Target, a mobilization protein from Planktothrix (possibly a single domain of it): MKNPTKFQNQSKLKRIDVRVSEAELLLLQQYSTERQLSISEYVRRCSLSRNLPRPPTHSSKTTLSILVSKLIEELSALNTIARSSNHPDISERAVSIAQLLSEISQVSL

Starting binder, a nanobody (VHH): DVQLQASGGGSVQAGGSLRLSCVASQNIFSNYLSGWYRQVPGSQRERVALILYAFIQYAGSVEGRFTISRDNAKNSIYLQMNNLKPEDSAVYYCRAQRGRDYWGQGTQVTVSS

Here is the predicted structure of the unmutated complex.
């Protein structure tokens, strides 16, 4: 004997609104695009397929790390030019900038 | 805390080669300014080589003879020293900077003429 204690409703899709910072929006755009999903679908899948865990910790720190890495690549290129042009004073400025970039990557957010 | 262990020093004749290794107790070299310094008794430590991602810098006195490298899987940095000269004789220290300075205990390099 079957007892239908639960009743499934087909309902219209509902909307939720979530406030995010500008940095959070950029990360959501990146993560969803990497998976070829809309932001809405990305959020839905992450929220429902995983128990509401704390958000991934790679938000601000991961973005900062990526930016620091790109800046170091540009600094390395400038340092190469400075060395080939025999400008040791410029090469020493590059070391100072590299140290500052390393310190920036260590800032706690 | 992070601990750095330097090794690979020794005695060689001028023109010889040595390879120094520095192993960290945890991942520090992959994204923190690191490098090699050397010190002769009675003098201050001098910078020999630096590495931060793709950024590499050498002291002018060693450029072309020394090569710094990193192996992130082994938490290590290296200094390949070729065409060694007596003036390269010193204690070599590895350094990594993460909020503070971490220094290895040093490894002696002695180059005889």
């Amino acid at each position: 004997m079957k007892n239908p204690t639960k009743f499934q409703n087909q309902s219209k899709l509902k909307r939720i609104d979530v406030r995010v910072s500008e940095a959070e929006l950029l990360l959501l755009q990146q993560y969803s695009t990497e998976r070829q999903l809309s932001i809405s679908e990305y959020v839905r899948r992450c929220s429902l397929s995983r128990n509401l865990p704390r958000p991934p910790t790679h938000s601000s720190k991961t973005t900062l790390s990526i930016l620091v890495s790109k800046l170091i690549e540009e600094l390395s290129a400038l340092n190469t030019i400075a060395r080939s042009s025999n400008h040791p004073d410029i090469s020493e400025r590059a070391v100072s900038i590299a140290q500052l970039l390393s310190e920036i990557s260590q800032v706690s957010l | 805390d992070v601990q750095l262990q330097a090794s690979g020093g020794g005695s060689v004749q001028a023109g010889g080669s040595l390879r120094l290794s520095c192993v960290a107790s945890q991942n520090i070299f992959s994204n923190y300014l690191s490098g090699w310094y050397r010190q002769v008794p009675g003098s201050q430590r001098e910078r020999v080589a630096l590495i931060l991602y793709a950024f590499i810098q050498y002291a002018g006195s060693v450029e072309g003879r020394f090569t710094i490298s990193r192996d992130n899987a082994k938490n290590s940095i290296y200094l390949q020293m070729n065409n060694l000269k007596p003036e390269d004789s010193a204690v070599y220290y590895c350094r990594a900077q993460r909020g503070r300075d971490y220094w290895g205990q040093g490894t002696q390099v002695t180059v005889s003429s």

The site was a helical surface of the target. The nanobody's CDR2 covered a hydrophobic patch formed by target Ile72, Leu75, Ala94, Val95 and Ala98, while CDR1 and CDR3 met a polar stretch of target Gln99, Ser102 and Gln106. Binder framework residues Arg47 and Glu63 formed salt bridges with target Glu92 and Arg83, respectively. Numbering is sequential along each chain, not by an antibody scheme, and all substitutions are in the binder. The structures and binding outcomes below were all computed, and none was measured.

Trial 1 made Tyr32→Arg + Leu33→Tyr in CDR1. Tyr32 had rested against target Gln106, and Leu33 against target Gln99, with a backbone hydrogen bond to Ser102. The variant was predicted to bind more weakly than the starting design. It could not be placed reliably on the target, so no contacts explained the result.

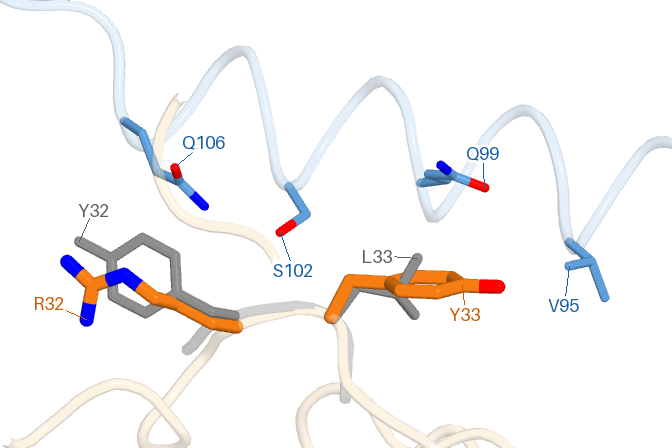
Leu33→Tyr and Tyr32→Arg near target Gln99, Ser102 and Gln106, with old side chains gray, new ones orange and target residues blue. The close-ups each come from a single predicted structure, whose polar contacts are dashed; some don't hold up in repeat predictions, and the text doesn't count them.

Trial 2 combined Leu50→Arg + Gly99→Tyr. Leu50 had touched target Val95, and Gly99 had made a backbone hydrogen bond to target Gln106. The pair was expected to reduce affinity, and the starting design stayed. The pose was again uncertain, though a charge beside valine or a ring in place of glycine could plausibly have fitted poorly.

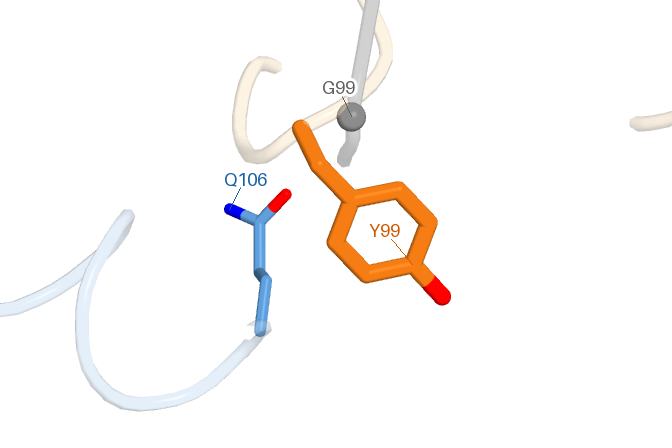
Gly99→Tyr beside target Gln106, with the variant laid onto the earlier pose.

Trial 3 tested Arg98→Ser in CDR3, where the arginine had only grazed target Gln106. This design was predicted to bind more tightly and became the best design so far. Ser98 hydrogen-bonded to both the side chain and backbone of target Ser102, and through its own backbone to target Gln99. Binder Asn31 also gained bonds to target Ser102 and Gln106. A small hydroxyl side chain probably let the loop settle closer to the polar helix face.

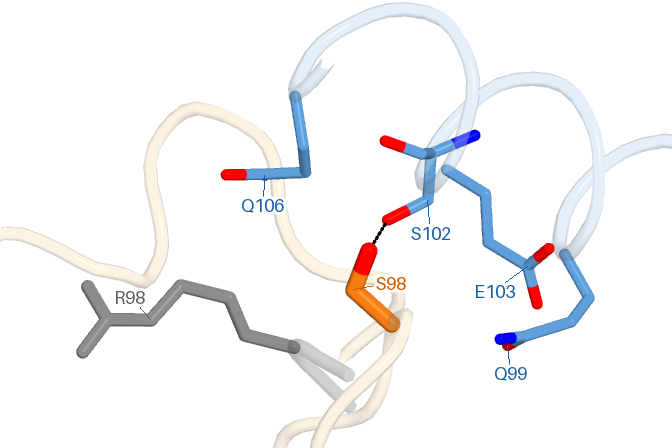
Arg98→Ser near target Gln99, Ser102 and Gln106, with the old binder laid onto the new pose.

In trial 4, Tyr53→Arg + Ser98→Val replaced a ring lying on target Val68 and Ile72, and the serine bonded to target Gln99 and Ser102. Predicted binding was about the same, and neither substitution was kept. Arg53 still touched target Ile72 and bonded to Ser69, whereas Val98 lost the serine's bonds. A gain at one position may have offset a loss at the other.

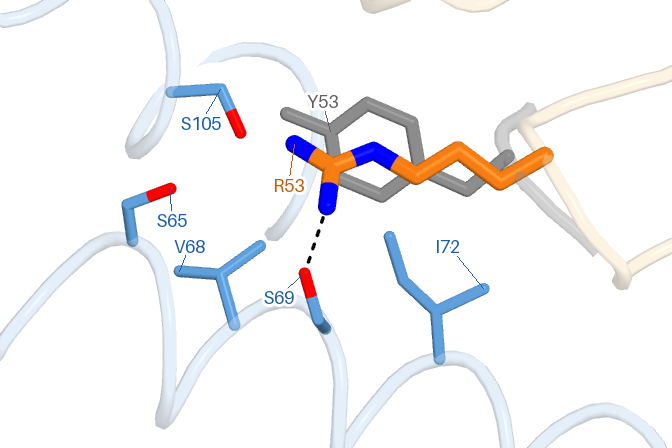
Tyr53→Arg near target Val68, Ser69 and Ile72.

Trial 5 introduced Asn31→Tyr + Tyr58→Ala. Asn31 had hydrogen-bonded to target Ser102, Ser105 and Gln106, and Tyr58 had brushed target Arg83. The variant was inferior by the score. Tyr31 lay against target Leu109 without those bonds, and Ala58 made no lasting contact. The lost polar network was a likely cause, although neither substitution was tested alone.

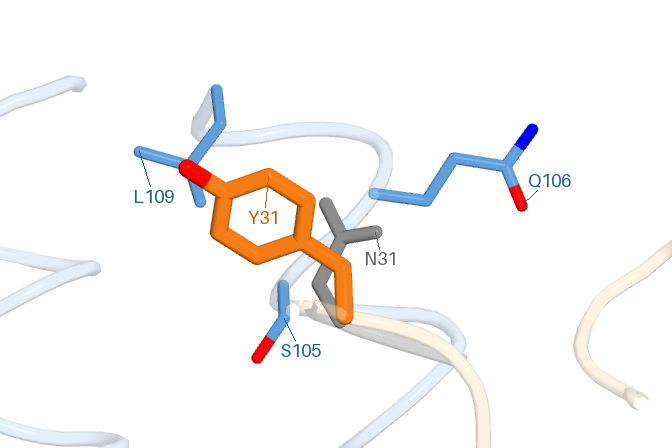
Asn31→Tyr near target Ser105, Gln106 and Leu109.

Trial 6, Tyr58→Phe, removed only the hydroxyl from the ring that skimmed target Arg83. Expected affinity was essentially unchanged, and the tyrosine stayed. Phe58 had no persistent target contact, and the hydroxyl seemed to matter little.

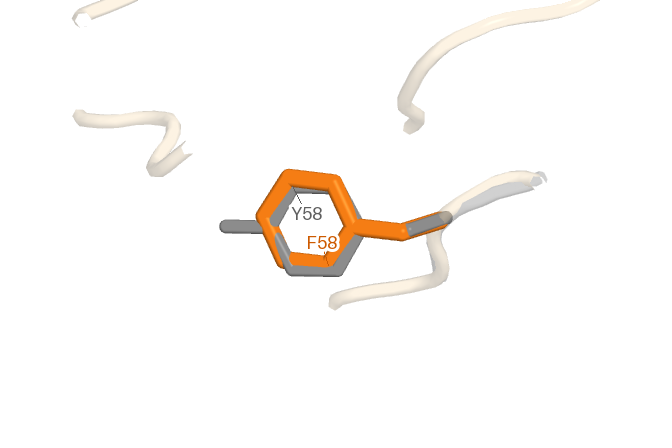
Tyr58→Phe, with no target residue close enough to be drawn.

Trial 7 made Leu33→Tyr alone. The leucine had sat against target Ala98 and Gln99, its backbone bonded to target Ser102. The substitution was predicted to weaken binding. No dependable pose emerged, so crowding by the larger ring was only a possibility.

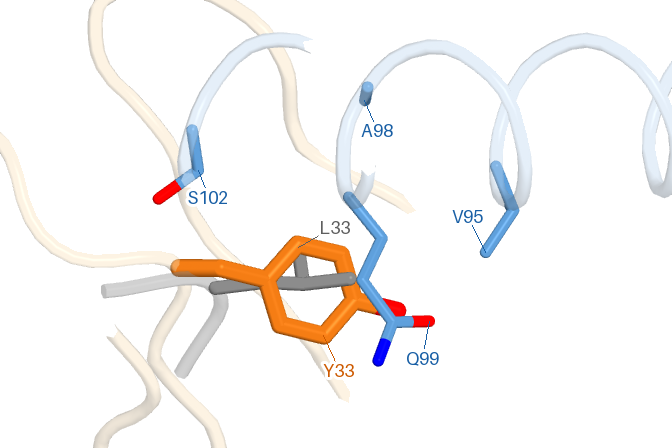
Leu33→Tyr near target Val95, Ala98, Gln99 and Ser102.

Trial 8 paired Ser30→Arg + Ser98→Arg. Ser30 had no regular partner, while Ser98 bonded to target Gln99 and Ser102. Affinity was expected to fall relative to the best design so far. Arg30 found no partner either, and Arg98 scarcely reached target Gln106, which pointed to the loss of Ser98's bonds as the likelier cause.

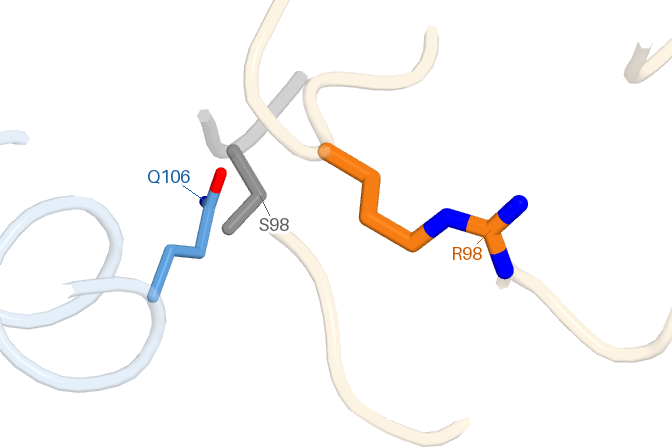
Ser98→Arg beside target Gln106, with the old binder laid onto the new pose.

In trial 9, Tyr32→Thr + Tyr53→Phe altered one ring touching target Gln106 and another touching target Val68 and Ile72. By the score the variant was about level, and it was not adopted. Thr32 made only glancing contact, while Phe53 met target Ile72 and Ser105. Neither tyrosine appeared essential.

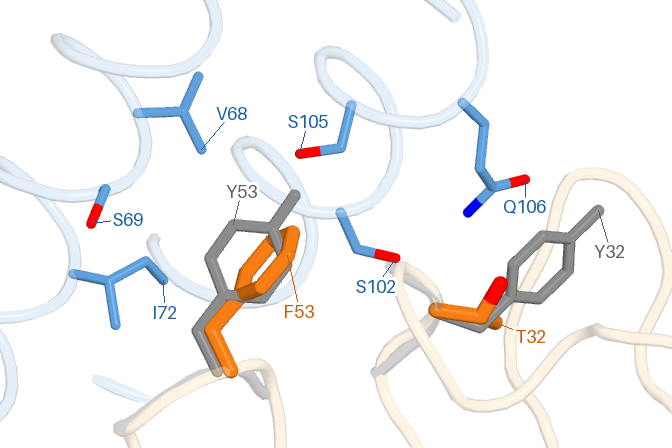
Tyr53→Phe and Tyr32→Thr near target Ile72, Ser105 and Gln106.

Trial 10 made Tyr53→Lys + Gln97→Lys. Tyr53 had covered target Val68 and Ile72, and Gln97 had hydrogen-bonded to target Gln99 and, through its backbone, Ser102. The pair was expected to enhance affinity, and both lysines were carried forward with Ser98. Lys53 retained target Ile72, Lys97 lay along target Gln99 and kept the backbone bond, and binder Ser98 now nestled against target Ser102. The flexible chains may have allowed closer seating, but neither formed a salt bridge, and the credit could not be divided.

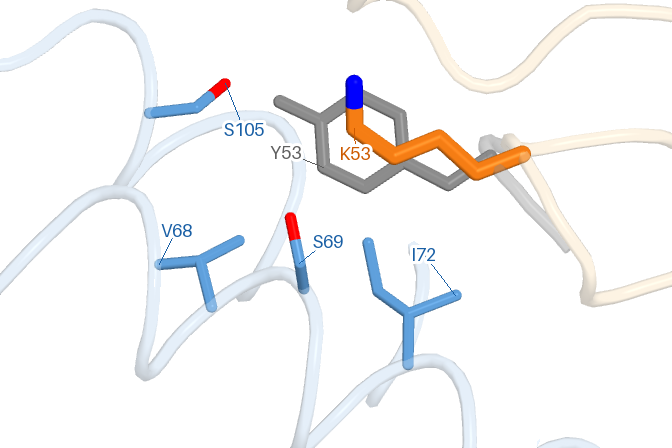
Tyr53→Lys near target Val68, Ser69 and Ile72.

Trial 11 tested Leu33→Tyr + Gln57→Tyr. Leu33 had contacted target Ala98 and Gln99, and Gln57 had bonded to target Asn79 and the Ser91 backbone. The variant was predicted to bind more weakly. Tyr33 kept the leucine's partners, and Tyr57 spread over target Ser91, Glu92 and Val95, bonding to Glu92. However, binder Lys97 and Ser98 each lost a backbone bond, suggesting that CDR3 had been displaced.

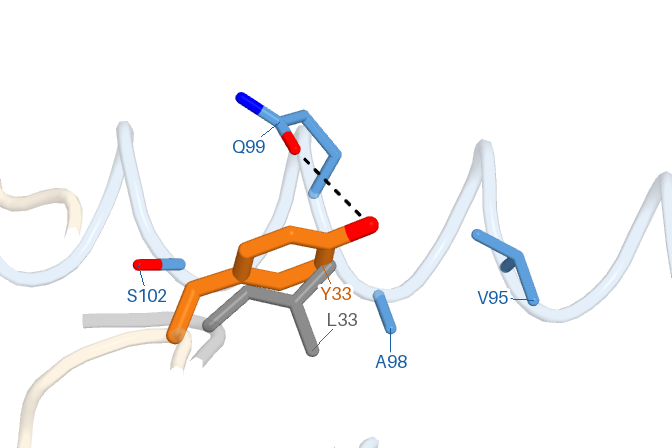
Leu33→Tyr with target Val95, Ala98, Gln99 and Ser102.

Trial 12 applied Leu33→Tyr alone to the design with both lysines, at the same contact with target Ala98 and Gln99. It was expected to reduce affinity greatly. The ring additionally reached target Val95, but the backbone bonds from binder Lys97 to target Ser102 and binder Ser98 to target Gln99 disappeared. Tyr33 was thus enough to disturb CDR3, probably through its bulk, and Tyr57 may have softened the penalty in trial 11.

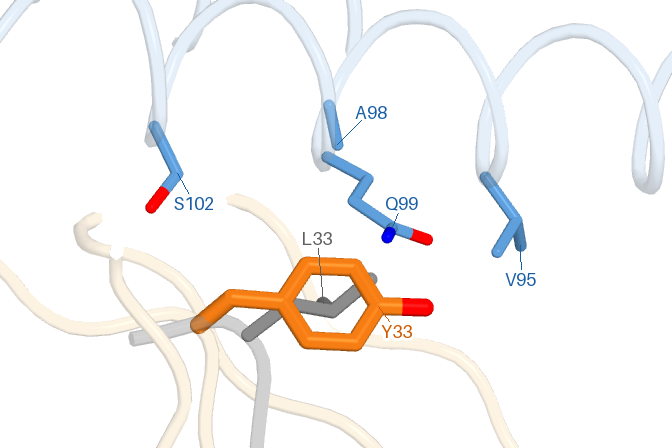
Leu33→Tyr beside target Val95, Ala98 and Gln99.

In trial 13, Leu33→Tyr + Ser98→Arg changed the leucine on target Ala98 and Gln99 and the serine bonded to target Gln99 and Ser102. The result was far inferior by the score. Tyr33 touched only target Gln99, Arg98 hardly met the target, and binder Lys97 lost both its contacts. Each substitution probably contributed, given the earlier single changes at these positions.

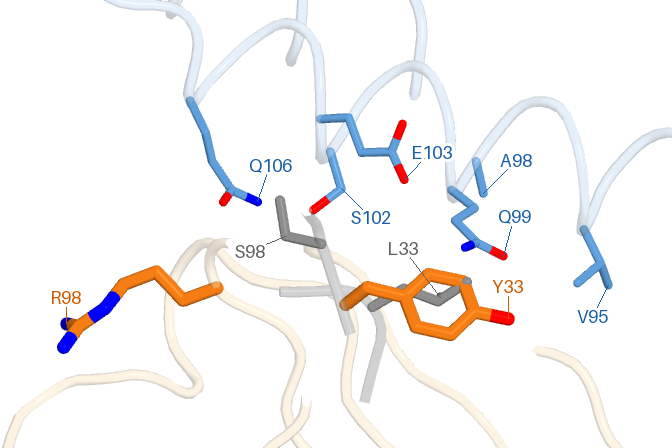
Leu33→Tyr and Ser98→Arg near target Gln99, Ser102 and Gln106.

Trial 14 combined Gln57→Asp + Tyr58→Phe. Gln57 had bonded to target Asn79 and Ser91, and Tyr58 by then had no stable contact. The pair was predicted to strengthen binding and joined the best design so far. Asp57 kept the bond to target Asn79 and touched Val95, while Phe58 leaned on target Arg83. An aromatic face suits arginine, as might a nearby negative charge. Since Tyr58→Phe alone had been neutral in an earlier design, the gain may have required Asp57.

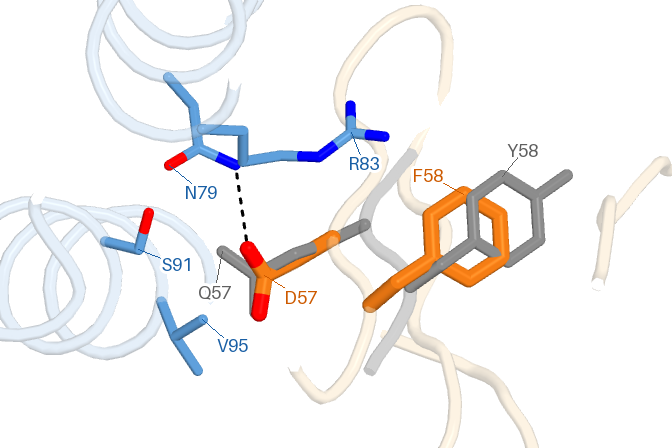
Gln57→Asp and Tyr58→Phe near target Asn79, Arg83, Ser91 and Val95.

Trial 15 made Leu33→Tyr + Asp57→Tyr, replacing the leucine on target Ala98 and Gln99 and the aspartate at target Asn79 and Val95. This design was predicted to bind much more weakly. Tyr57 bonded to target Glu92 instead of Asn79, Tyr33 extended to target Val95, and binder Ser98 lost its hold on target Gln99 and Ser102. The extra aromatic contact apparently could not replace those polar bonds.

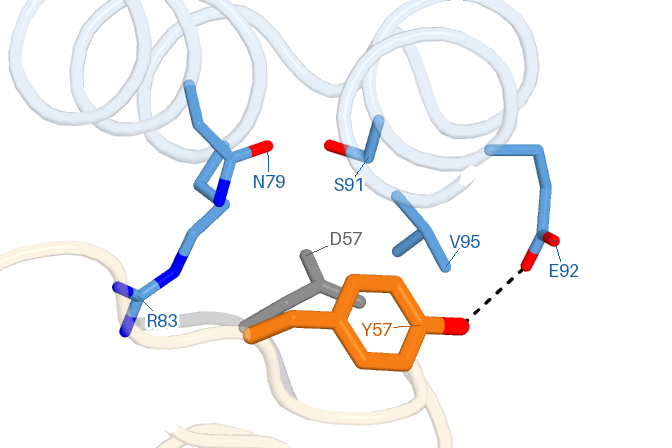
Asp57→Tyr near target Asn79, Ser91, Glu92 and Val95.

Trial 16 tested Leu33→Tyr + Lys53→Tyr, where the leucine had met target Ala98 and Gln99 and the lysine target Ile72. A large reduction in affinity was expected. Tyr53 kept the contact with target Ile72 and Tyr33 added a hydrogen bond to target Gln99, yet binder Ser98 traded its usual bonds for one to target Gln106. A shifted CDR3 again seemed the likely cost.

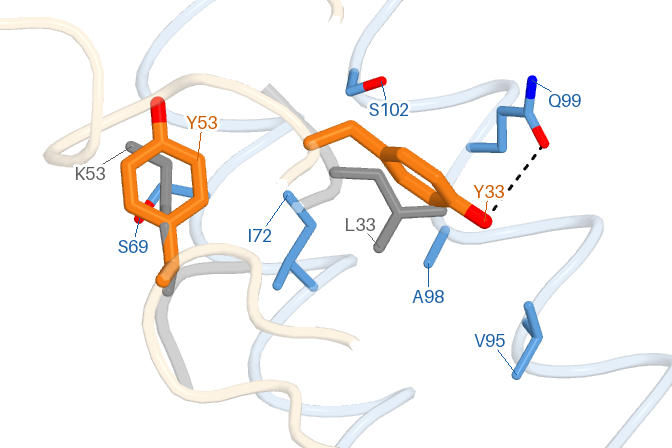
Leu33→Tyr and Lys53→Tyr near target Ile72, Ala98 and Gln99.

Trial 17 paired Leu33→Tyr + Lys97→Gln. Both old residues had touched target Gln99, with Leu33 also on target Ala98 and the Lys97 backbone bonded to target Ser102. The pair was predicted to weaken binding sharply. Tyr33 kept the leucine's neighbors and Gln97 bonded to target Gln99 and Gln106, but binder Ser98 lost its bonds to target Gln99 and Ser102, consistent with crowding by the ring.

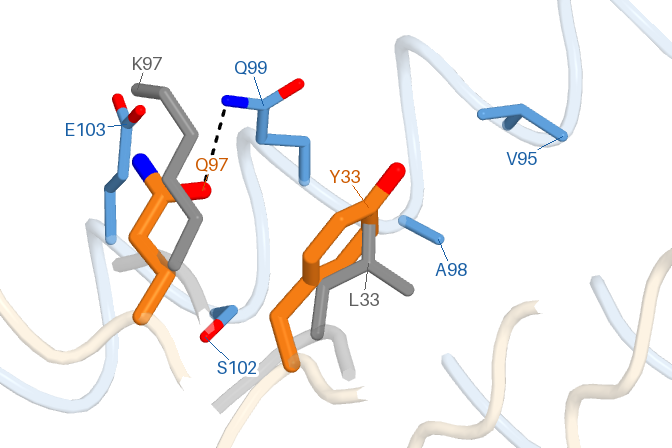
Leu33→Tyr and Lys97→Gln near target Ala98, Gln99 and Ser102.

The best design overall came from trial 14 and carried Tyr53→Lys + Gln57→Asp + Tyr58→Phe + Gln97→Lys + Arg98→Ser. It was predicted to bind far more tightly than the starting design, with a confidently modelled interface.

Final sequence: DVQLQASGGGSVQAGGSLRLSCVASQNIFSNYLSGWYRQVPGSQRERVALILKAFIDFAGSVEGRFTISRDNAKNSIYLQMNNLKPEDSAVYYCRAKSGRDYWGQGTQVTVSS

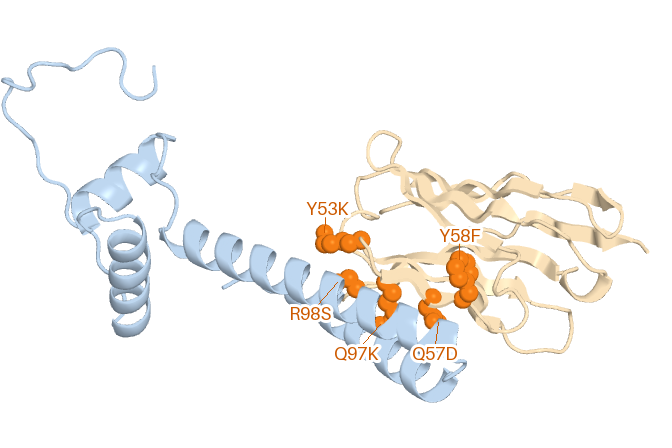
The whole final complex, with the target pale blue, the binder pale orange and side chains that differ from the start as orange spheres.

Against this target, the predictions favored a hydrophobic center flanked by close polar contacts. Binder Leu50, Leu52 and Phe55 covered the patch around target Ile72, Val95 and Ala98, and binder Arg47 and Glu63 supplied salt bridges, although none of these was varied on its own. The clearest preferences in the binder were a small hydrogen-bonding serine at 98, facing target Gln99 and Ser102, and leucine rather than tyrosine at 33. Lys53 with Lys97, and Asp57 with Phe58 near target Asn79 and Arg83, were favored as pairs, and binder position 53 appeared to tolerate several side chains long enough to reach target Ile72. The predictions disfavored arginine at binder position 98 and every variant with Tyr33, even when the ring added contacts of its own.